Design review of a minibinder against a Flavobacteriaceae DUF4136 protein

The target was a DUF4136 domain-containing protein from Flavobacteriaceae, possibly a single domain of it. The site was a face of beta strands and the loops bordering them.

Target sequence: MKFIPFLLFFLILTSCNAPQAVYDYDQQINFSQYQTFDIYPDLRTGLSQLDEERLIKSARHQLQNKSLSHSTNPDLYLNIYSEEYRQQSDSRLGIGVGGGSRNVGVGVSGGIPLGGPETYLRLTFDLIDAKTDALVWQAVVESSFDLNASPTERQKRFDQIVQKALAGYPPKR

Starting binder, 81 residues: SFEKLLKEFKKEAKKAKTYEEVEELYKAVKKQSRKQEDIFREAYRRNGGRLKAKEVRKAYKQYRKLRKVLLKLYRRLREMQ

Predicted complex (target, then binder):
Amino acid sequence: MKFIPFLLFFLILTSCNAPQAVYDYDQQINFSQYQTFDIYPDLRTGLSQLDEERLIKSARHQLQNKSLSHSTNPDLYLNIYSEEYRQQSDSRLGIGVGGGSRNVGVGVSGGIPLGGPETYLRLTFDLIDAKTDALVWQAVVESSFDLNASPTERQKRFDQIVQKALAGYPPKR
Amino acid sequence: SFEKLLKEFKKEAKKAKTYEEVEELYKAVKKQSRKQEDIFREAYRRNGGRLKAKEVRKAYKQYRKLRKVLLKLYRRLREMQ
Repeated sequence: MKFIPFLLFFLILTSCNAPQAVYDYDQQINFSQYQTFDIYPDLRTGLSQLDEERLIKSARHQLQNKSLSHSTNPDLYLNIYSEEYRQQSDSRLGIGVGGGSRNVGVGVSGGIPLGGPETYLRLTFDLIDAKTDALVWQAVVESSFDLNASPTERQKRFDQIVQKALAGYPPKR
Repeated sequence: SFEKLLKEFKKEAKKAKTYEEVEELYKAVKKQSRKQEDIFREAYRRNGGRLKAKEVRKAYKQYRKLRKVLLKLYRRLREMQ
């Protein structure tokens, strides 16, 4: 019984760090018609050149796991654009509020925050019908992002962001 | 105005016949598309990342109209090679 509260506490912490996604799509589209993709020509995400390449590499790899193959004459184009913003971290262990809890020093919005502003990325993933130029599917993913992360950690984070985005494709019935 | 500029680009796209003419127009539309993308990005940031805000929807629609012209020119250039 003493370990159940500790396990529940640990599970709450892990959920606060996950990327968050919102999806939208054209409800009149049969997505099974799409078999091929390419990256939107002259794509500009707003990230550094190296981070943009990490993101695109991840997106290409993971789209192929969605029964889409790469083609230079595709059914779908993927466009991605990003926004970087800063806000005070709400992941002060993500569990406590107010002065009366066991997490007083970490969960207080009126107290001193645990560290400085965190960087967040908001990435928008657009799938565009190559014939009609219609936006048929969109995911908006928001994620914390460590500006000081190593190349390997950066790649892992982009893999998580892309995985979260593509979890909504194809849209469920 | 944006609509005047878009109309002119569409007219020039119909006139362009050679690879060089299409390529020159592609570069011009690309430059304008990047400017319109920056307008959209600024509107998006200014409105707290809300895609449904009026300012953001307008800027996004204009950006998409330019990207549509750019994509057609891109495909033409590929087909001429």

All structures and outcomes here were computed, so every statement about binding is a prediction and none is a measurement.

The binder initially met the target through its second and third helices. Each variant was compared with the parent sequence, meaning the best design up to that point. Mutations always refer to the binder.

The first variant was Arg41Tyr + Arg67Thr + Arg75Trp. Arg41 had hydrogen-bonded to the target backbone at Arg44, Thr45 and Ser82 and rested on Tyr81. Arg67 had contacted target Tyr40 and Pro41, while Arg75 grazed Tyr77 and Ala130. Per the model, binding moved downward, and the parent stayed. The variant could not be placed reliably on the target, so neither its contacts nor the mutation responsible could be identified.

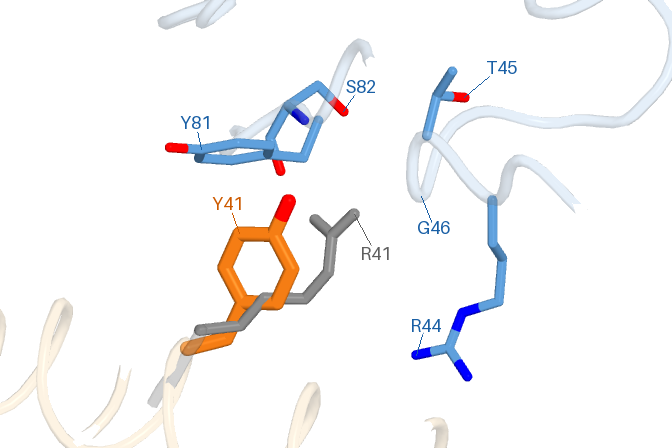
Arg41Tyr, overlaid on the parent's pose near target Arg44, Tyr81 and Ser82, with the old side chain gray, the new one orange and target residues blue. Throughout, dashed lines are the polar contacts of just the one model drawn; the text counts only contacts that most of the models share.

In Lys30Arg + Tyr44His + Gln62Lys, Lys30 had formed a salt bridge with target Asp42, Tyr44 had leaned on target Arg122, and Gln62 had no lasting contact. The target was predicted to be engaged far better, and all three mutations were carried forward. Arg30 still lay against Asp42, His44 brushed target Thr124, Gln138 and Val140, and Lys62 stayed clear. The binder shifted, bringing its Leu51, Arg64 and Arg67 onto target Gln138, Ala134 and Ile128, respectively. This reseating may have supplied the gain, though the variant alone could not assign credit.

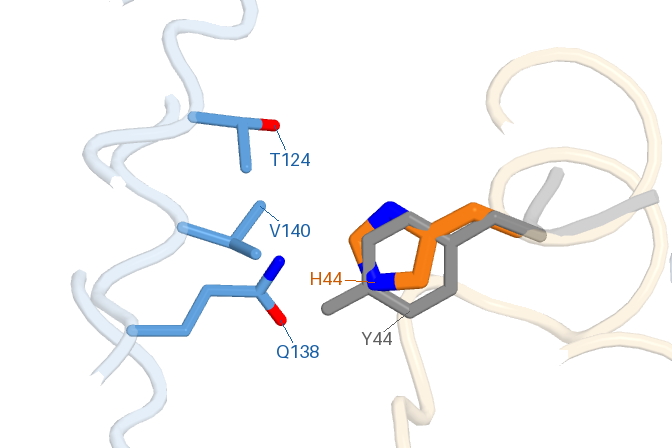
Tyr44His near target Thr124, Gln138 and Val140, with the parent overlaid on the variant's pose.

Next came Tyr26Leu + Arg34Ile + Arg64Gln. Tyr26 had skimmed target Pro41 and Asp42, Arg34 had paired with Asp42 and contacted target Arg44, and Arg64 had bonded to the target backbone at Thr132 and Asp133. Binding was expected to be weaker, so the parent was kept. Leu26 made no stable contact, Ile34 only packed against Arg44, and Gln64 scarcely reached Asp133. Binder Glu37 and Asp38 also lost their salt bridges to Arg44. Weakened polar contacts on both helices probably contributed.

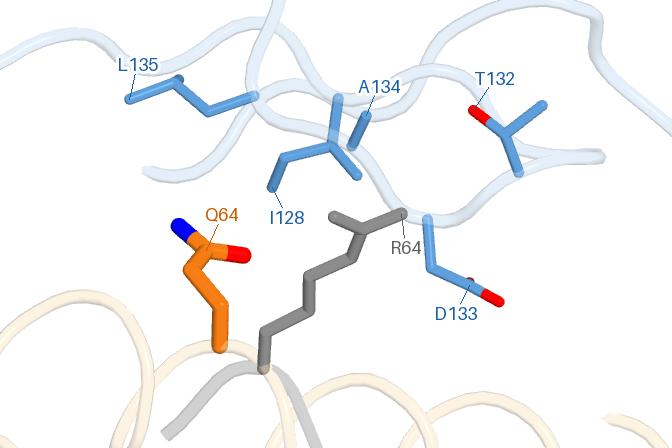
Arg64Gln beside target Thr132, Asp133 and Ala134.

His44Tyr restored the original residue where histidine had lightly touched target Thr124, Gln138 and Val140. The computed takeaway was that binding deteriorated sharply, and histidine stayed. Tyrosine made more contacts of its own, packing against target Tyr81 and Arg122 and bonding to Thr124. However, the binder shifted, and its Leu51 and Arg64 left target Gln138 and Ala134. The smaller histidine apparently allowed better overall seating, which suggested that it had driven much of the earlier gain.

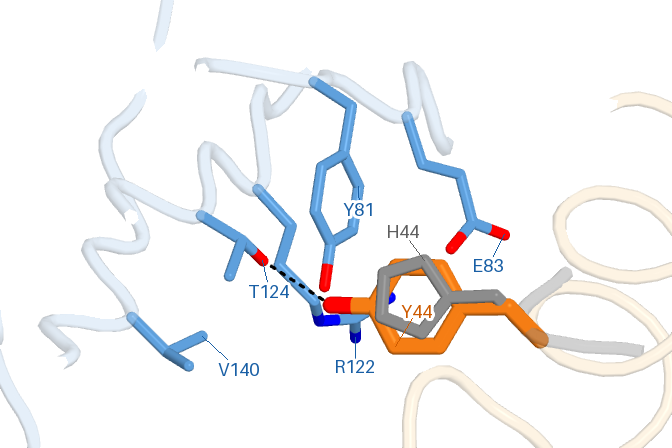
His44Tyr among target Tyr81, Arg122 and Thr124, with the parent overlaid on the variant's pose.

Phe40Tyr added a hydroxyl to a ring that had no persistent target contact in the parent. In terms of predicted binding, it was a large improvement, and it was adopted. The new tyrosine hydrogen-bonded to target Gln138. The hydroxyl probably let an otherwise idle ring reach a polar partner on the strands with little added bulk.

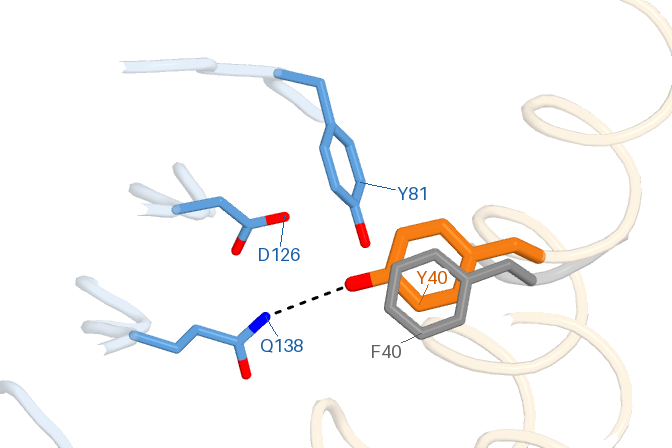
Phe40Tyr near target Tyr81, Asp126 and Gln138.

Arg67Trp replaced a residue that lay on target Tyr40 and Ile128 and held Asp133 by a salt bridge and a backbone hydrogen bond. Modelled binding fell steeply, and the mutation was dropped. Tryptophan kept the backbone bond and extended the packing to target Leu135, but the salt bridge was gone, and binder Arg64 lost its hold on target Thr132, Asp133 and Ala134. The broad, rigid ring may have crowded its neighbour off that loop.

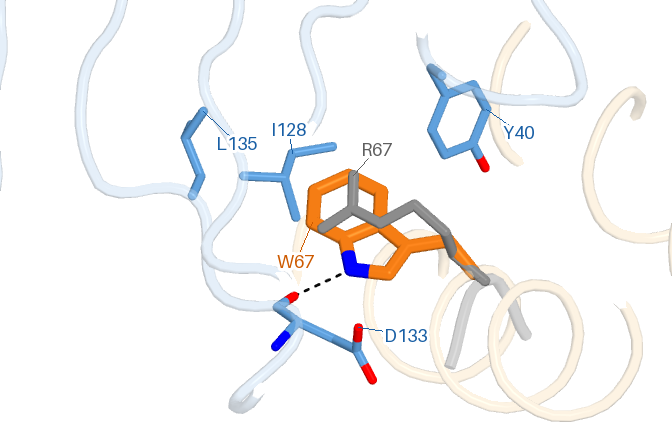
Arg67Trp among target Tyr40, Ile128, Asp133 and Leu135.

Arg45Glu reversed the charge of a residue salt-bridged to target Glu83. The model had the target engaged less well than by the parent sequence, so arginine remained. Glu45 still lay against Glu83, and the likely cost was exchanging an attractive pair for adjacent negative charges.

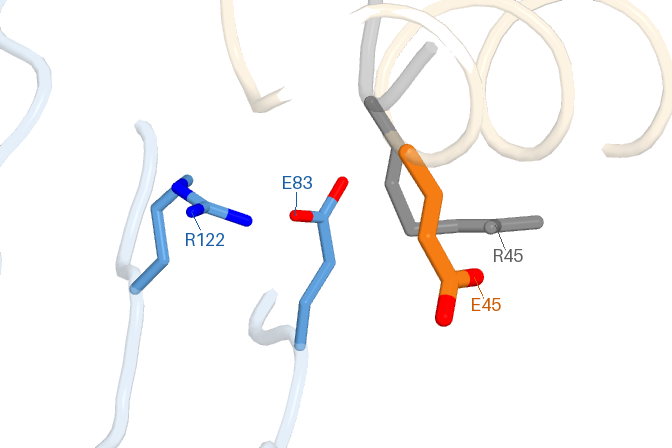
Arg45Glu beside target Glu83 and Arg122.

Leu70Phe enlarged a side chain that only just reached target Tyr40 and Asp42. The variant was predicted to bind more strongly and became the parent sequence. Phenylalanine packed against target Tyr40, Pro41 and Asp42 with no contacts lost elsewhere. Its flat ring presumably covered loop surface that leucine had left open.

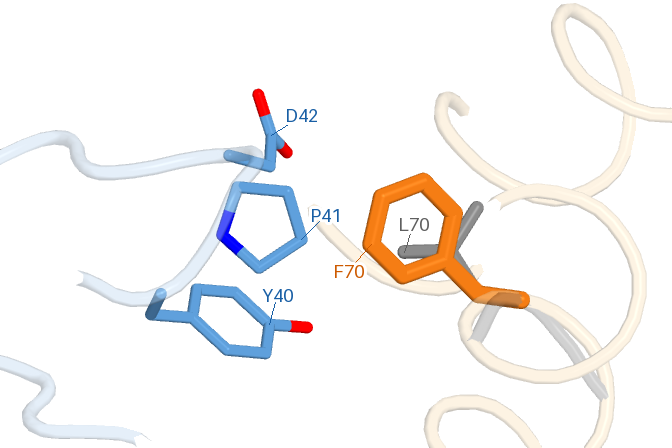
Leu70Phe at target Tyr40, Pro41 and Asp42.

Tyr60Lys exchanged a ring resting on target Leu135 for a flexible, charged chain. Here the prediction was that binding held roughly steady, and the parent was retained. Lysine hardly touched Leu135, and binder Arg64 lost its bond to the backbone of target Asp133. Neither contact seemed to matter much in this setting.

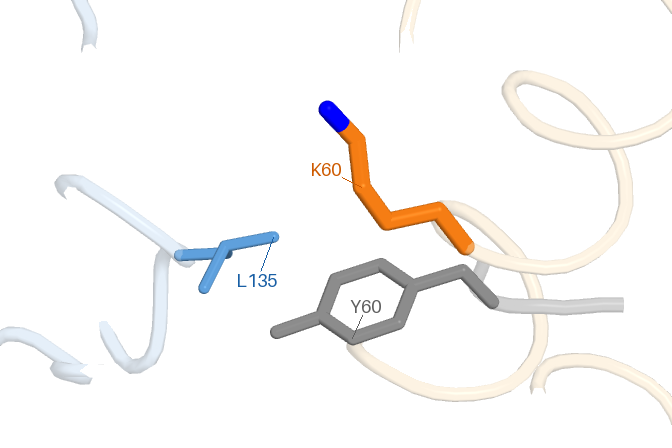
Tyr60Lys next to target Leu135.

Arg64Tyr + Leu71His + Arg78Ile altered the third helix. Arg64 had gripped the target loop from Thr132 to Ala134, Leu71 had sat on target Tyr40, Pro41 and Tyr77, and Arg78 had hydrogen-bonded to target Thr72. For computed binding, this was a large step backward, and none of the mutations was kept. Tyr64 still bonded to Thr132 but left Ala134, His71 gained a bond to Asp133 but left Pro41, and Ile78 lost touch with the target. Burying a polar ring on a hydrophobic patch and removing the arginines could each have contributed.

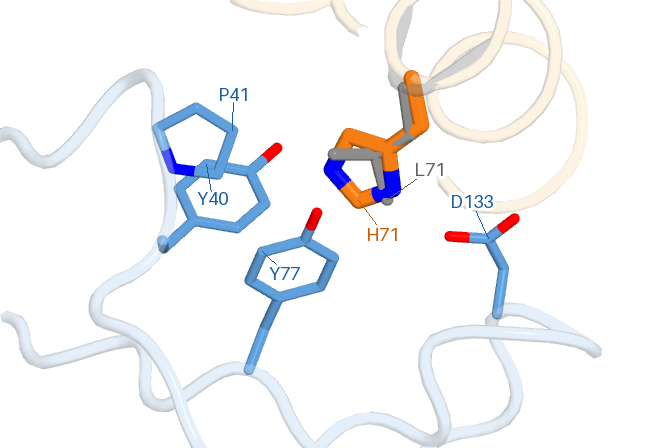
Leu71His among target Tyr40, Pro41, Tyr77 and Asp133.

Leu51Lys changed a binder loop residue that packed against target Leu135 and Gln138. According to the model, binding declined, and leucine stayed. Lysine formed a salt bridge with target Asp24 but gave up the leucine's packing, and binder Tyr40 lost its bond to Gln138. The new charge pair apparently could not repay those losses.

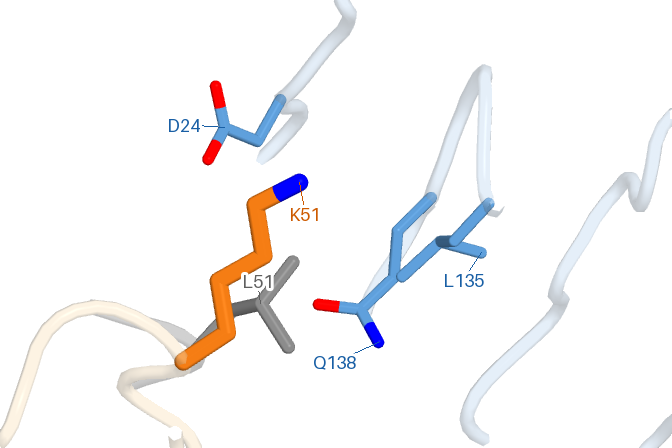
Leu51Lys near target Asp24, Leu135 and Gln138.

Arg75Lys shortened a side chain that hydrogen-bonded to the backbone of target Ala130. The target was expected to be engaged about as well as before, and the parent was unchanged. Lysine merely brushed target Asn73, while binder Tyr40 gained a bond to target Asp126. The Ala130 bond was either minor or offset by that gain.

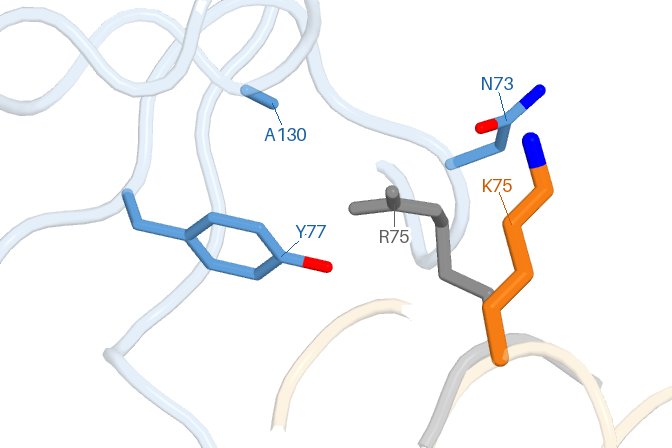
Arg75Lys near target Asn73, Tyr77 and Ala130.

Arg75Asp placed a negative charge at the same position, where arginine reached target Ala130. Predicted binding was on par with the parent sequence, which again stayed. Aspartate grazed target Tyr77, and the bond from binder Tyr40 to target Asp126 reappeared. Tolerance of either charge suggested that this position was peripheral.

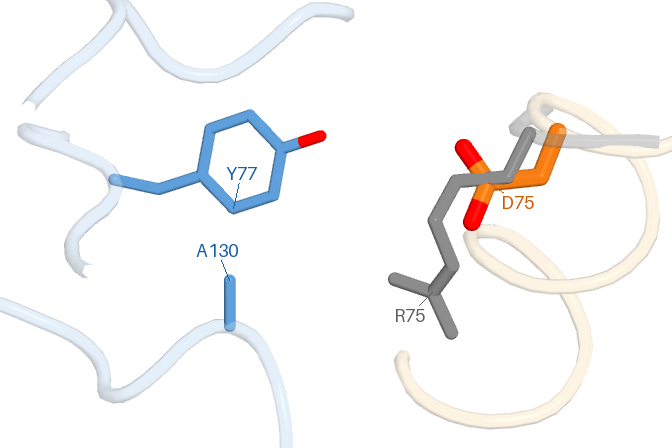
Arg75Asp near target Tyr77 and Ala130.

Glu37Lys reversed a charge that paired with target Arg44, on a side chain also bonded to target Asn79. The modelled result was a severe deterioration in binding, and glutamate was retained. Lysine kept the Asn79 bond and packed against target Tyr81, but the salt bridge vanished. Binder Asp38 also lost its bridge to Arg44, and binder Arg34 lost contacts with target Asp42 and Arg44. A positive charge here probably unsettled the whole network, which new contacts with Tyr81 did not make up for.

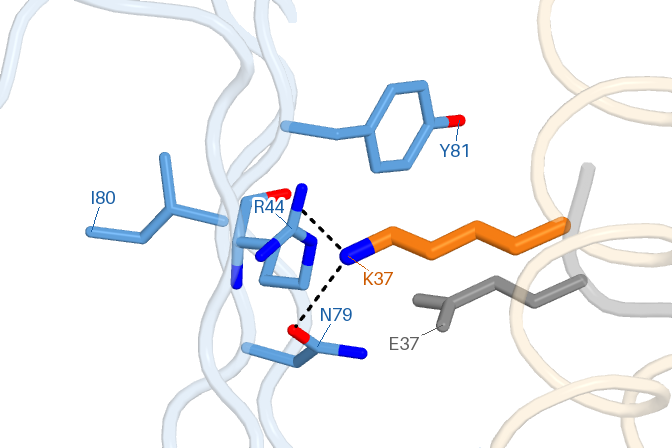
Glu37Lys among target Arg44, Asn79 and Tyr81.

In Arg30Lys + His44Arg + Lys68Arg, Arg30 had rested on target Asp42, His44 now packed against target Thr124 and bonded to Gln138, and Lys68 lay on target Asp133. The combination was a predicted loss relative to the parent sequence and was discarded. Lys30 and Arg68 kept the same partners, while the binder's new Arg44 paired with target Glu83 and bonded to Thr124. The pose shifted, breaking the bonds from binder Tyr40 to target Gln138 and from binder Glu37 to target Asn79. This resembled the shift seen with tyrosine at position 44, although the arginine was not tested alone.

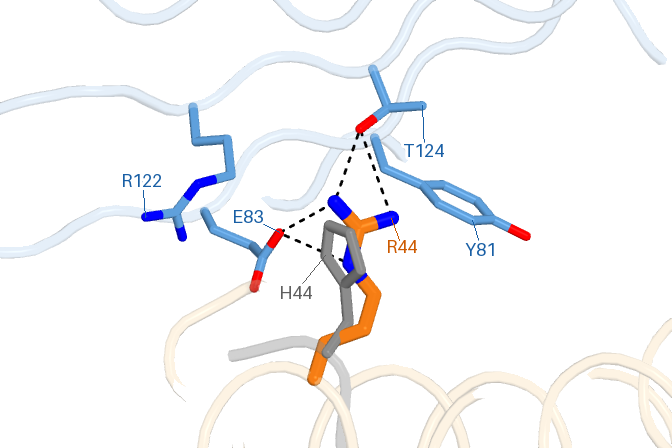
His44Arg near target Glu83, Arg122 and Thr124, with the parent overlaid on the variant's pose.

Arg67Met returned to the arginine lying on target Tyr40 and Ile128 and bonded to the backbone of Asp133. Per the model, binding rose, and the mutation was carried forward. Methionine packed against all three. Binder Arg64 lost its bond to Asp133 but stayed on Thr132 and Ala134, while binder Tyr40 gained a bond to target Asp126 and His44 settled against Gln138. A slim, flexible, uncharged chain seemed to suit this largely hydrophobic spot without the crowding inferred for tryptophan.

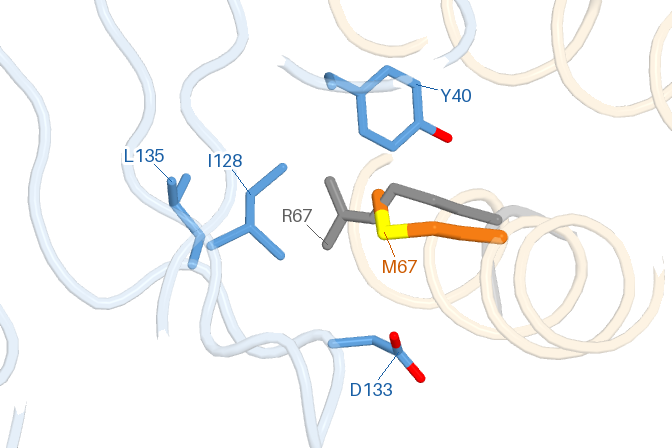
Arg67Met among target Tyr40, Ile128, Asp133 and Leu135.

The best design overall combined Lys30Arg + Phe40Tyr + Tyr44His + Gln62Lys + Arg67Met + Leu70Phe. It had a confidently modelled interface and was predicted to bind far better than the starting binder.

Final sequence: SFEKLLKEFKKEAKKAKTYEEVEELYKAVRKQSRKQEDIYREAHRRNGGRLKAKEVRKAYKKYRKLMKVFLKLYRRLREMQ

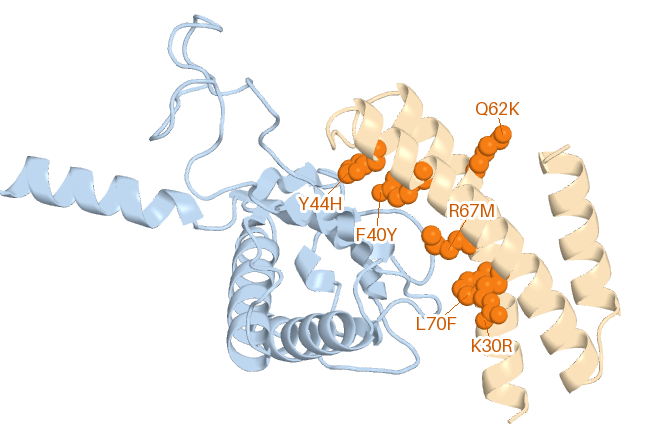
The whole final complex, with the target pale blue, the binder pale orange and side chains that differ from the start as orange spheres.

On the second helix, the predictions favored a tyrosine at binder position 40 to reach target Gln138 and Asp126, and a compact histidine at 44. They also favored complementary charges, with Glu37 facing target Arg44 and Arg45 facing target Glu83. In the binder's loop, Leu51 against target Leu135 and Gln138 was preferred to a lysine pairing with Asp24.

On the third helix, they favored a flexible hydrophobic residue at 67 over target Tyr40 and Ile128, and an aromatic ring at 70 over target Tyr40, Pro41 and Asp42. Binder Arg34, Arg41, Arg64, Leu71 and Arg78 looked worth keeping, though they were changed only in combinations. Positions 60 and 75 tolerated the single mutations tried. The changes to avoid were charge reversals at 37 and 45, tryptophan at 67 and larger residues at 44, since extra local contacts repeatedly failed to improve predicted binding when neighbouring ones were displaced.